Client: The target is a DUF2057 family protein from Shewanella: MKSTIRFFTAITMSLATLGAHAATLTVGDNLMIESVNGKVVENQPATLGEGTHLVELRFSDRYYTNAGSSGTWVQSAPLFTQVTVTQNEVLQLATPELKTEADARQYVKQPRVLVSSDTGRNEQLQLNTQAQLMTQLLTRS

The starting binder is a nanobody, numbered sequentially along its chain: QVQLVESGGGLVQAGGSLRLSCAASGSVYRIKWMGWYRQAPGKQRELVAAIRKSGRKHYADSVKGRFTLSRDNAKNTVYLQMNSLKPEDTAVYYCNVDSFSDYWGQGTQVTVSS

Predicted starting complex, target first:
């Protein structure tokens, strides 16, 4: 049995269970939630009403390739995706496994997140830069 | 906008032990790595150990097996247990946290006498 997310779920559920129908969103250790619908997020879990939200994320990690060295940062620009949630859903976004600096540098060229949920979702969302998001918005009718 | 409070340095005989601690406050949500660097006189600052919220750790080769880094996420505090100390471990030890930029403590002196 793979139990990779169950402890995160327990922590996030404490905020969502009392008197609200809100969903909760957490992200993996190498991600940060910057904003939801343009409103700055100062902590996780983020509380989401049912529906679709524009979520801003950042990827940031440090890779130690040689003993004694200070390591190398790999960081993304702000990244955006639309996340649709249902009432009381507990949702987590994570990167694929990124073992090396090279993996991370490849990742930030075409970033995506794995979506898991207490409702059984197991899907992938592409992440877009601000420029890519604006292009998508301008070309949709 | 992270403030760091370090403690635990001092003078110790070779073979002895010290425990350093560093507590972070302020905008702590964005902290990814916490850890320690050290700088001996006339040398460049070097990484000693770093730890993520997940518990993933990295140690410099020179301290592996002798130093143990741990992290209390609820208190945003890291602890460096330094065992089997050697004179070459003598340095100013700096707490470091990473929050898209590095934040540094004021440093605490560790002196290991022979």
């Amino acid at each position: 049995m793979k139990s990779t997310i169950r402890f995160f779920t327990a922590i996030t559920m404490s905020l969502a269970t009392l008197g609200a129908h809100a969903a909760t969103l957490t992200v993996g250790d190498n991600l940060m939630i910057e904003s939801v619908n343009g409103k700055v997020v100062e902590n996780q879990p983020a509380t989401l009403g049912e529906g679709t939200h524009l979520v801003e994320l950042r990827f940031s990690d440090r890779y130690y390739t040689n003993a004694g060295s200070s390591g190398t940062w790999v960081q993304s620009a702000p990244l955006f995706t639309q996340v649709t949630v249902t009432q009381n859903e507990v949702l987590q976004l994570a990167t694929p496994e990124l073992k090396t600096e090279a993996d991370a540098r490849q990742y930030v060229k075409q970033p995506r997140v794995l979506v898991s949920s207490d409702t059984g979702r197991n899907e992938q969302l592409q992440l877009n830069t601000q420029a890519q998001l604006m292009t998508q918005l301008l070309t949709r009718s | 906008q992270v403030q760091l409070v370090e403690s635990g340095g001092g003078l110790v005989q070779a073979g002895g032990s010290l425990r350093l601690s560093c507590a972070a406050s302020g905008s702590v949500y964005r902290i990814k790595w916490m850890g320690w660097y050290r700088q001996a006189p006339g040398k460049q600052r070097e990484l000693v150990a770093a730890i993520r919220k997940s518990g993933r750790k990295h140690y410099a080769d020179s301290v592996k097996g002798r130093f143990t880094l741990s992290r209390d996420n609820a208190k945003n505090t890291v602890y460096l247990q330094m065992n089997s100390l050697k004179p070459e471990d003598t340095a100013v030890y700096y707490c470091n946290v990473d929050s898209f930029s590095d934040y540094w403590g004021q440093g605490t002196q560790v002196t290991v006498s022979s």

Consultant: All structures and binding changes here are computed predictions, not laboratory measurements.

Client: The binder's Ser54, in CDR2, hydrogen-bonds to target Asp29. What happens to binding with the replacement S54T?

Consultant: It probably stays level, so the starting design remains the running best. Thr54 rests against Asp29 without the hydrogen bond, which suggests that this bond contributes little.

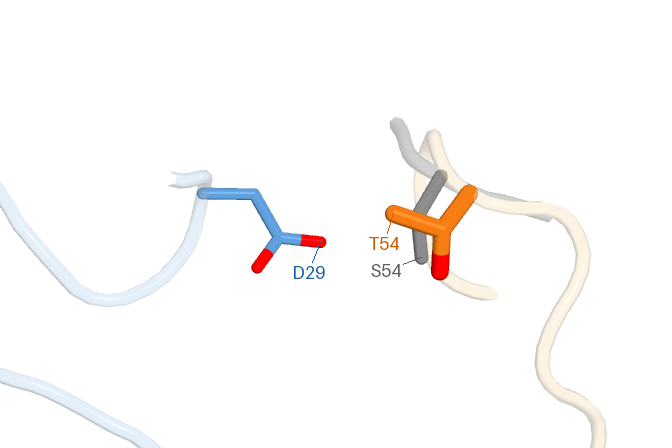
S54T beside target Asp29, with the old side chain in gray, the new one in orange and the target in blue. Only one of the repeated predictions is pictured each time, with dashes for its possible hydrogen bonds; the text goes by what most predictions agree on, which may be fewer bonds.

Client: Arg30, in the binder's CDR1, lies against target Met32 and forms a salt bridge with Glu34. Briefly, R30M and binding?

Consultant: The replacement is predicted to impair it. No reliable bound arrangement emerges, so the new contacts are unknown. Methionine is long but uncharged, making the loss of the salt bridge a likely cause.

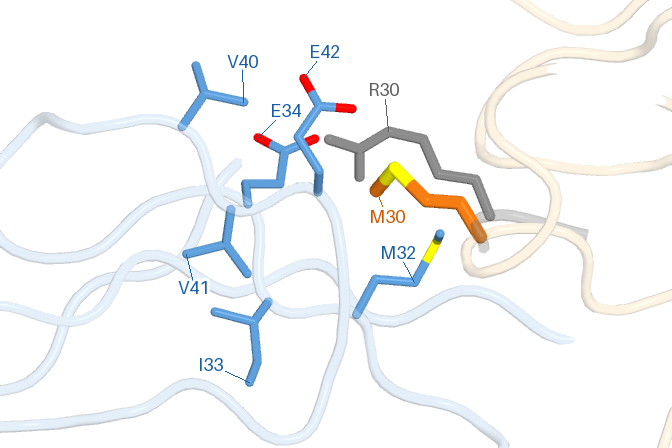
R30M with target residues including Met32, Glu34 and Glu42.

Client: The binder's Phe100, in CDR3, sits against target Met32, Arg58 and Ser60. Following F100L, how does the design compare with the running best?

Consultant: It is expected to bind comparably, and Phe100 stays. Leu100 only grazes target Met32 and Gln75, so the ring's packing seems dispensable here.

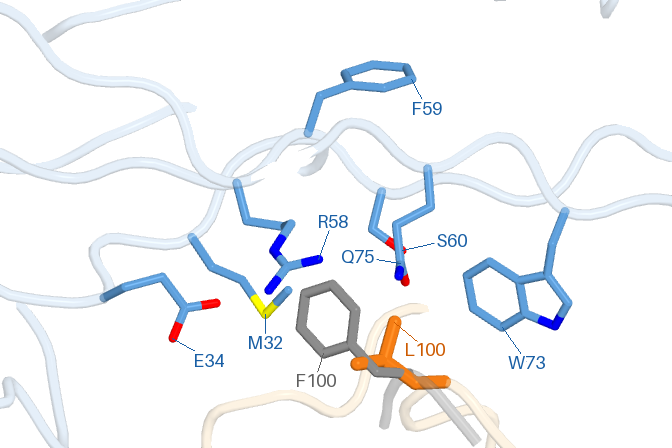
F100L with target residues including Met32, Arg58, Ser60 and Gln75.

Client: Trp33, in CDR1, hydrogen-bonds to target Asp61 and touches Arg62, Tyr64 and Trp73. What happens when the binder carries W33E?

Consultant: Binding probably improves greatly, and this becomes the running best. Glu33 forms a salt bridge with target Arg62, hydrogen-bonds to Tyr64 and still touches Trp73. The binder's Lys32 and Asp98 also gain contacts with that tryptophan. A carboxylate likely suits the positive arginine better than a bulky ring does, and may let its neighbors settle closer.

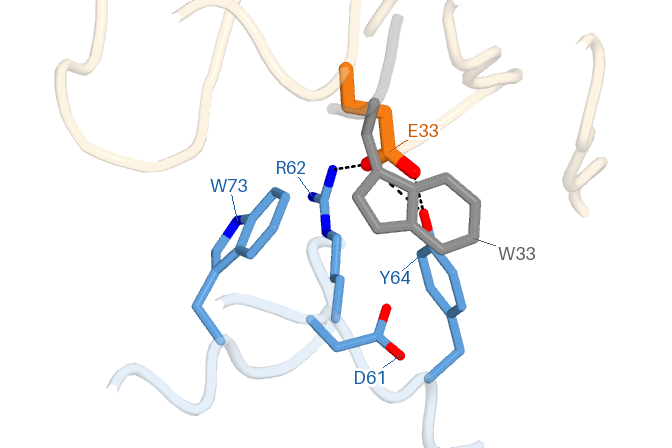
W33E among target Asp61, Arg62, Tyr64 and Trp73.

Client: The binder's His58, in CDR2, leans on target Tyr64, while its Phe100 now touches target Met32, Arg58, Ser60 and Gln75. What does H58V/F100G do to binding?

Consultant: It is predicted to impair it severely, and neither replacement is kept. The binder cannot be placed with confidence. Valine may fit the tyrosine poorly, and glycine may loosen CDR3, but their effects cannot be separated.

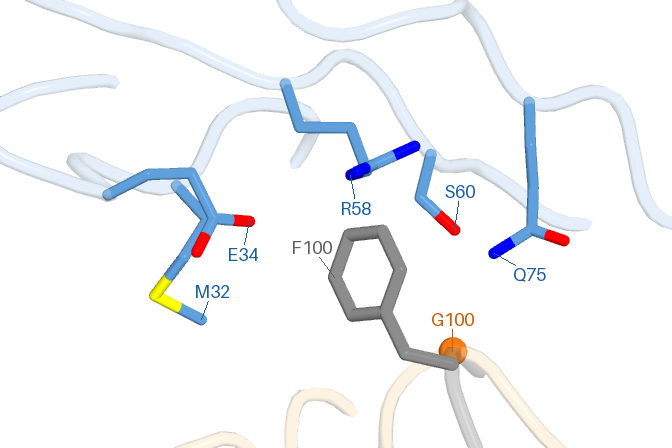
F100G with target Met32, Glu34, Arg58, Ser60 and Gln75.

Client: Lys53, in CDR2, has no consistent contact with the target. After K53R, how does the binder compare with the running best?

Consultant: It is expected to bind worse. Arg53 hydrogen-bonds to the backbone of target Leu31, while binder Lys32 loses its bond there, and binder Arg52 gains one to the backbone of target Asp29. The new arginine may displace a neighbor, though these contacts don't clearly explain the decline.

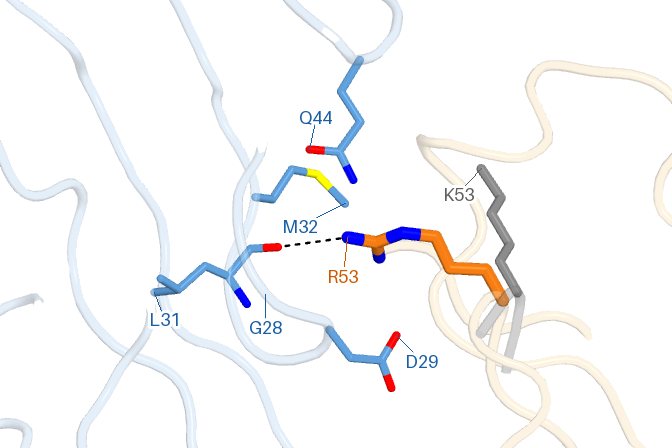
K53R with target residues including Gly28, Asp29 and Leu31.

Client: Asp98, in CDR3, touches and hydrogen-bonds to target Trp73. What happens to binding with D98R?

Consultant: It probably improves, and D98R joins W33E in the running best. Arg98 lies against Trp73 and hydrogen-bonds to target Gln75. New hydrogen bonds involving backbone link binder Arg30, Leu47 and Phe100 to target Glu34, Ser70 and Gln75, respectively, although binder Glu33 loses its bond to target Tyr64. Arginine's reach and flat, positive tip plausibly suit the aromatic ring.

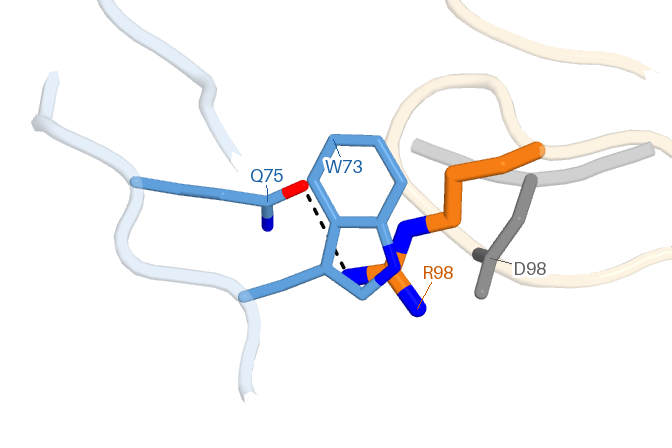
D98R beside target Trp73 and Gln75.

Client: Next along CDR3, Ser99 only brushes target Gln75. In short, S99Q and binding?

Consultant: No effect is predicted, so Ser99 stays. Gln99 makes the same glancing contact despite its length, suggesting that this side chain has little part in the interface.

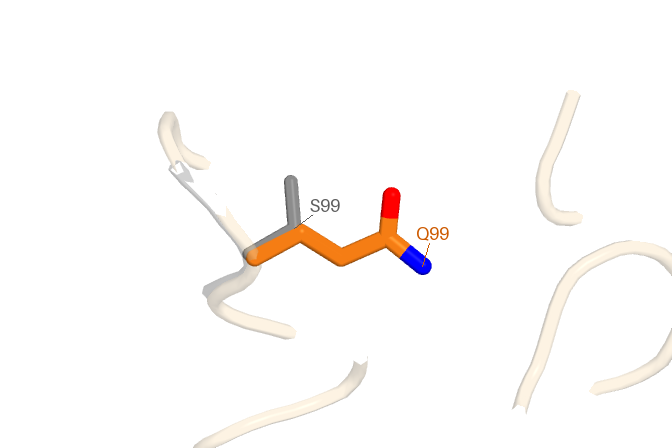
S99Q, with no target residue near enough to be drawn.

Client: The binder's Phe100 now rests on target Arg58 and Gln75, and its backbone hydrogen-bonds to the latter. How does F100S compare with the running best?

Consultant: It is expected to bind comparably and is not carried forward. Ser100 hardly reaches Gln75, and binder Arg98 loses its hydrogen bond to that residue. As with leucine, removing the ring appears to cost little.

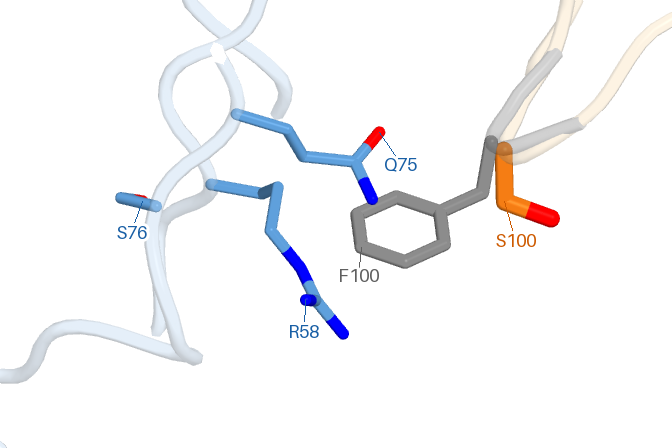
F100S near target Arg58, Gln75 and Ser76.

Client: Arg56, in CDR2, forms salt bridges with target Asp29 and Asp61. What happens when the binder carries R56Y?

Consultant: Binding probably deteriorates sharply. Tyr56 finds no lasting contact, and binder Arg52 also loses its salt bridge with Asp29. A neutral ring apparently cannot stand in for a positive charge beside this acidic patch.

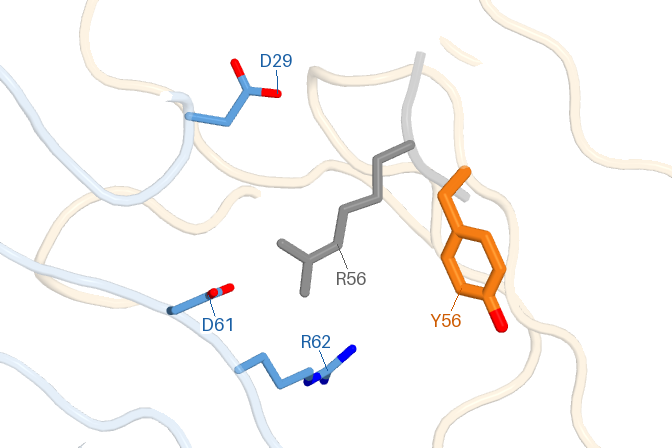
R56Y with target Asp29, Asp61 and Arg62.

Client: The binder's Arg52, also in CDR2, pairs with the same aspartates as Arg56 and lies against target Asp29 and Trp73. Briefly, R52F/R56N and binding?

Consultant: The pair is predicted to impair it greatly, leaving no trustworthy bound structure to inspect. Removing both charges likely leaves the aspartates without partners, though this design cannot show each replacement's share.

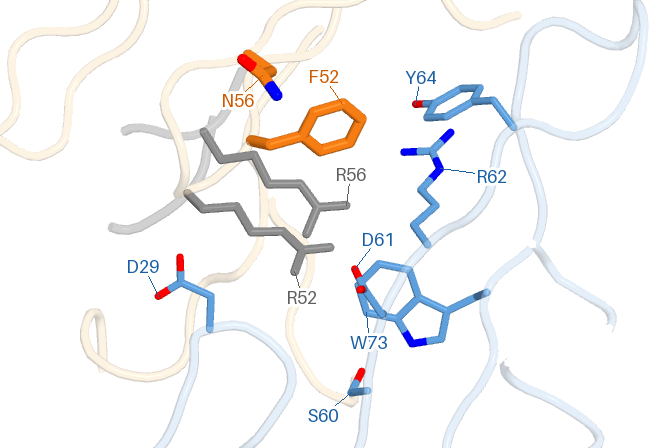
R52F/R56N with target residues including Asp29, Asp61 and Trp73.

Client: The binder's Arg30 now touches target Met32, forms salt bridges with Glu34 and Glu42, and hydrogen-bonds to the backbones of Glu34 and Val41. Following R30Y, how does the design compare with the running best?

Consultant: It is expected to bind far worse. Tyr30 rests on Glu34 and keeps the Val41 bond, but forms no salt bridges. Target Met32 trades contact with binder Tyr29 for Phe100, and binder Arg56 loses its bridge to target Asp61. Together with the methionine result, this points to a need for positive charge here.

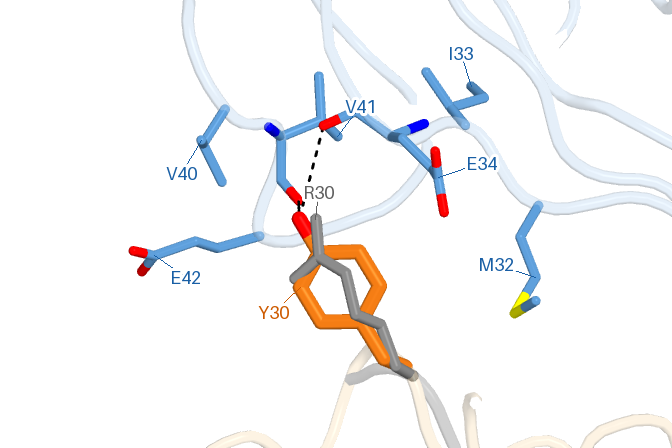
R30Y with target residues including Met32, Glu34, Val41 and Glu42.

Client: Binder Arg52 bridges target Asp29 and Asp61 and touches Trp73. What happens to binding with R52Y alone?

Consultant: It probably deteriorates. Tyr52 still lies against Asp29 and Trp73, and hydrogen-bonds to target Asp61 and the backbone of target Arg62. The binder's own Asp61 gains contact with target Ala67, while its Phe100 loses the backbone bond to target Gln75. Packing and neutral hydrogen bonds seem not to make up for charge pairing.

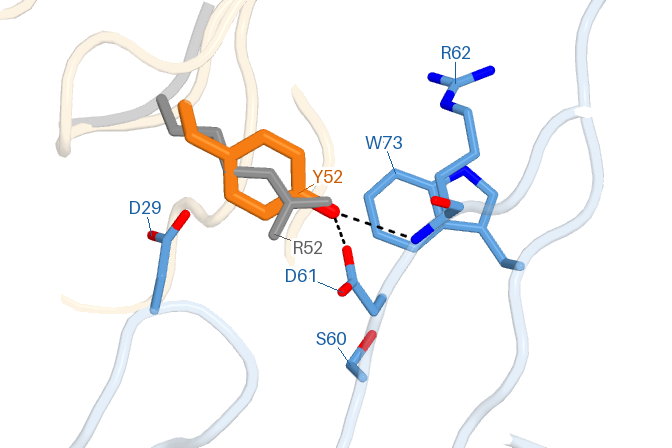
R52Y among target Asp29, Ser60, Asp61, Arg62 and Trp73.

Client: The binder's Arg98 lies on target Trp73 and hydrogen-bonds to Gln75. What does R98S do to binding?

Consultant: It is predicted to impair it. Ser98 only skims target Arg62 and Trp73. Binder Glu33, Ser54 and Ser99 gain contacts, but Leu47 parts from target Ser70 and Arg56 loses its bridge to target Asp29. Serine is probably too short to cover the tryptophan.

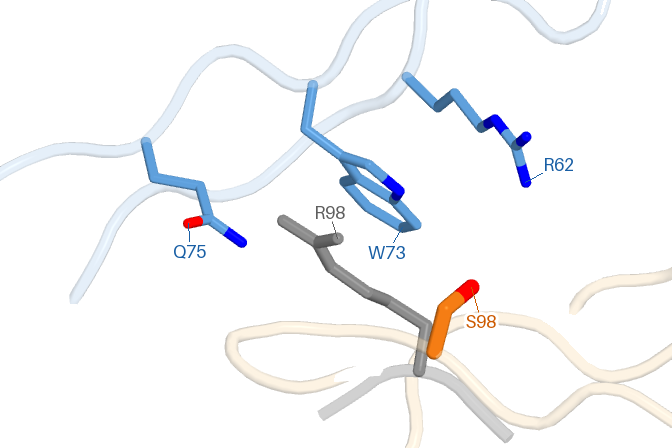
R98S near target Arg62, Trp73 and Gln75.

Client: The binder's Glu33 pairs with target Arg62 and touches Trp73. How does E33K compare with the running best?

Consultant: It is expected to bind far worse, with no dependable placement on the target. Lysine likely turns attraction to Arg62 into repulsion, which fits the earlier gain from putting an acid here.

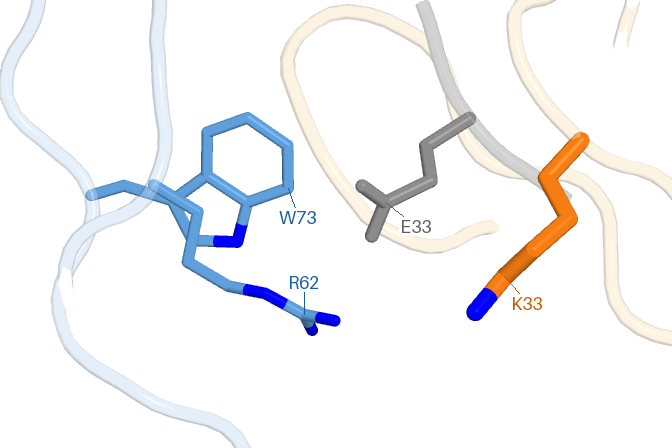
E33K beside target Arg62 and Trp73.

Client: Lys32, in CDR1, hydrogen-bonds to the backbones of target Asp29 and Leu31 and touches Ser60 and Trp73. What happens when the binder carries K32E?

Consultant: Binding probably stays level, and the running best is unchanged. Glu32 hydrogen-bonds to target Ser60, while binder Arg52 gains hydrogen bonds to the backbones of target Asp29 and Ser60, and the backbone of binder Ser54 bonds to Asp29. Positive charge seems unnecessary here, perhaps because neighbors compensate.

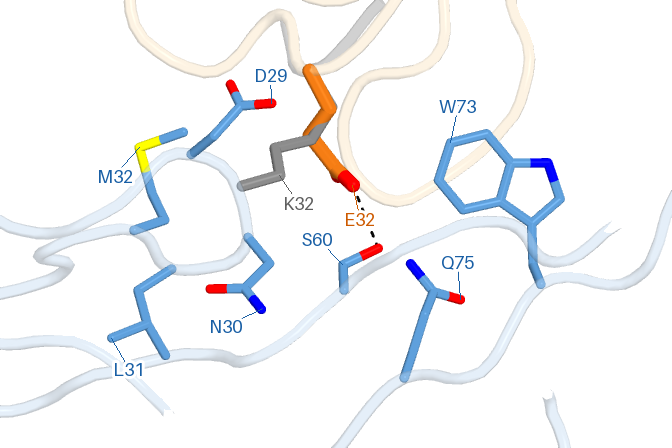
K32E with target residues including Asp29, Leu31, Ser60 and Trp73.

Client: Binder Lys32 has its same backbone bonds and packing, and Phe100 rests on target Arg58 and Gln75. Briefly, K32F/F100Y and binding?

Consultant: The pair is predicted to improve it and enters the running best. Phe32 nestles among target Asn30, Leu31, Met32, Ser60 and Trp73. Tyr100 keeps the old ring's contacts and also touches and hydrogen-bonds to target Glu34. Binder Arg30, Arg52 and Lys53 gain contacts, while Tyr29 loses its hold on target Met32, Ile33 and Val41. The gain may come from a ring filling a partly hydrophobic site, from the added hydroxyl, or from both; neither replacement appears alone.

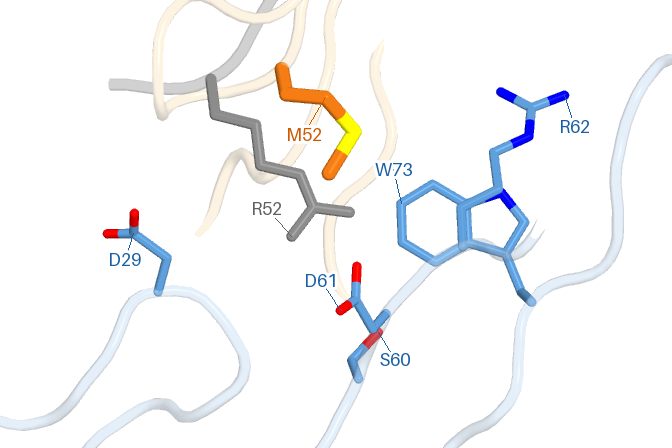
R52M among target Asp29, Ser60, Asp61, Arg62 and Trp73.

Client: The replacement R52M precedes that pair in the sequence of designs, on the W33E/D98R binder, where Arg52 bridges target Asp29 and Asp61 and touches Trp73. How does it compare with the running best at that stage?

Consultant: It is expected to bind worse and is not kept. Met52 only grazes target Asp61. Binder Glu33 and His58 gain contacts, but Arg56 loses its bridge to target Asp29 and Leu47 its bond to target Ser70. As with tyrosine, the missing charge is the likely cause. Arg52 is therefore still present in the K32F/F100Y design.

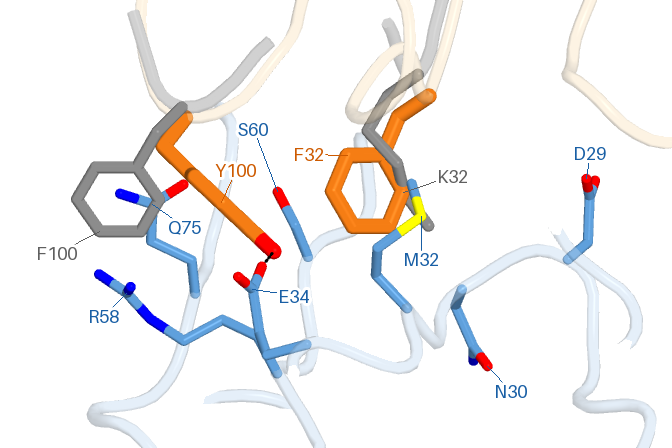
K32F/F100Y with target residues including Asn30, Met32, Glu34, Arg58, Ser60 and Gln75.

Client: Which design is best overall?

Consultant: K32F/W33E/D98R/F100Y, which has a confidently modelled interface and is predicted to bind far better than the start: QVQLVESGGGLVQAGGSLRLSCAASGSVYRIFEMGWYRQAPGKQRELVAAIRKSGRKHYADSVKGRFTLSRDNAKNTVYLQMNSLKPEDTAVYYCNVRSYSDYWGQGTQVTVSS

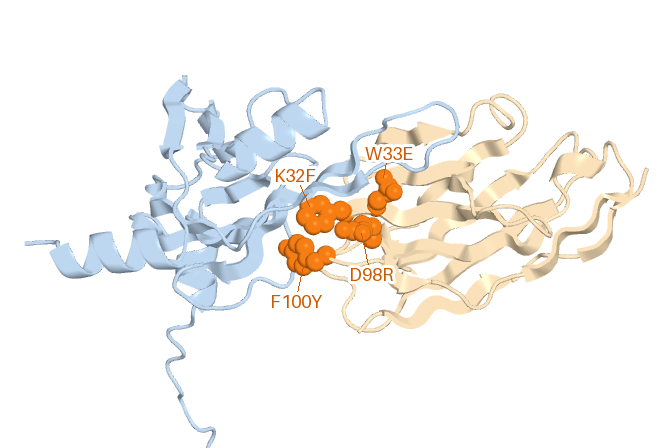
The final complex, with the target pale blue, the binder pale orange and the changed side chains as orange spheres.

Client: What does this target want from a binder?

Consultant: The predictions favor matched charges around target Trp73. They favor an acid at binder position 33 facing target Arg62, arginine at 30 facing target Glu34, and arginine at 52 facing target Asp29 and Asp61. Binder Arg56 also seems worth keeping, although it has no steady contact in the final model. At 98, a long arginine lying on the tryptophan does better than aspartate or serine, and phenylalanine at 32 with tyrosine at 100 is favored as a pair.

Binder positions 54 and 99 tolerate the replacements tried, as does 100 when changed alone. The predictions argue against neutral replacements for the arginines at 30, 52 and 56, a positive charge at 33, arginine at 53, and valine at 58 combined with glycine at 100.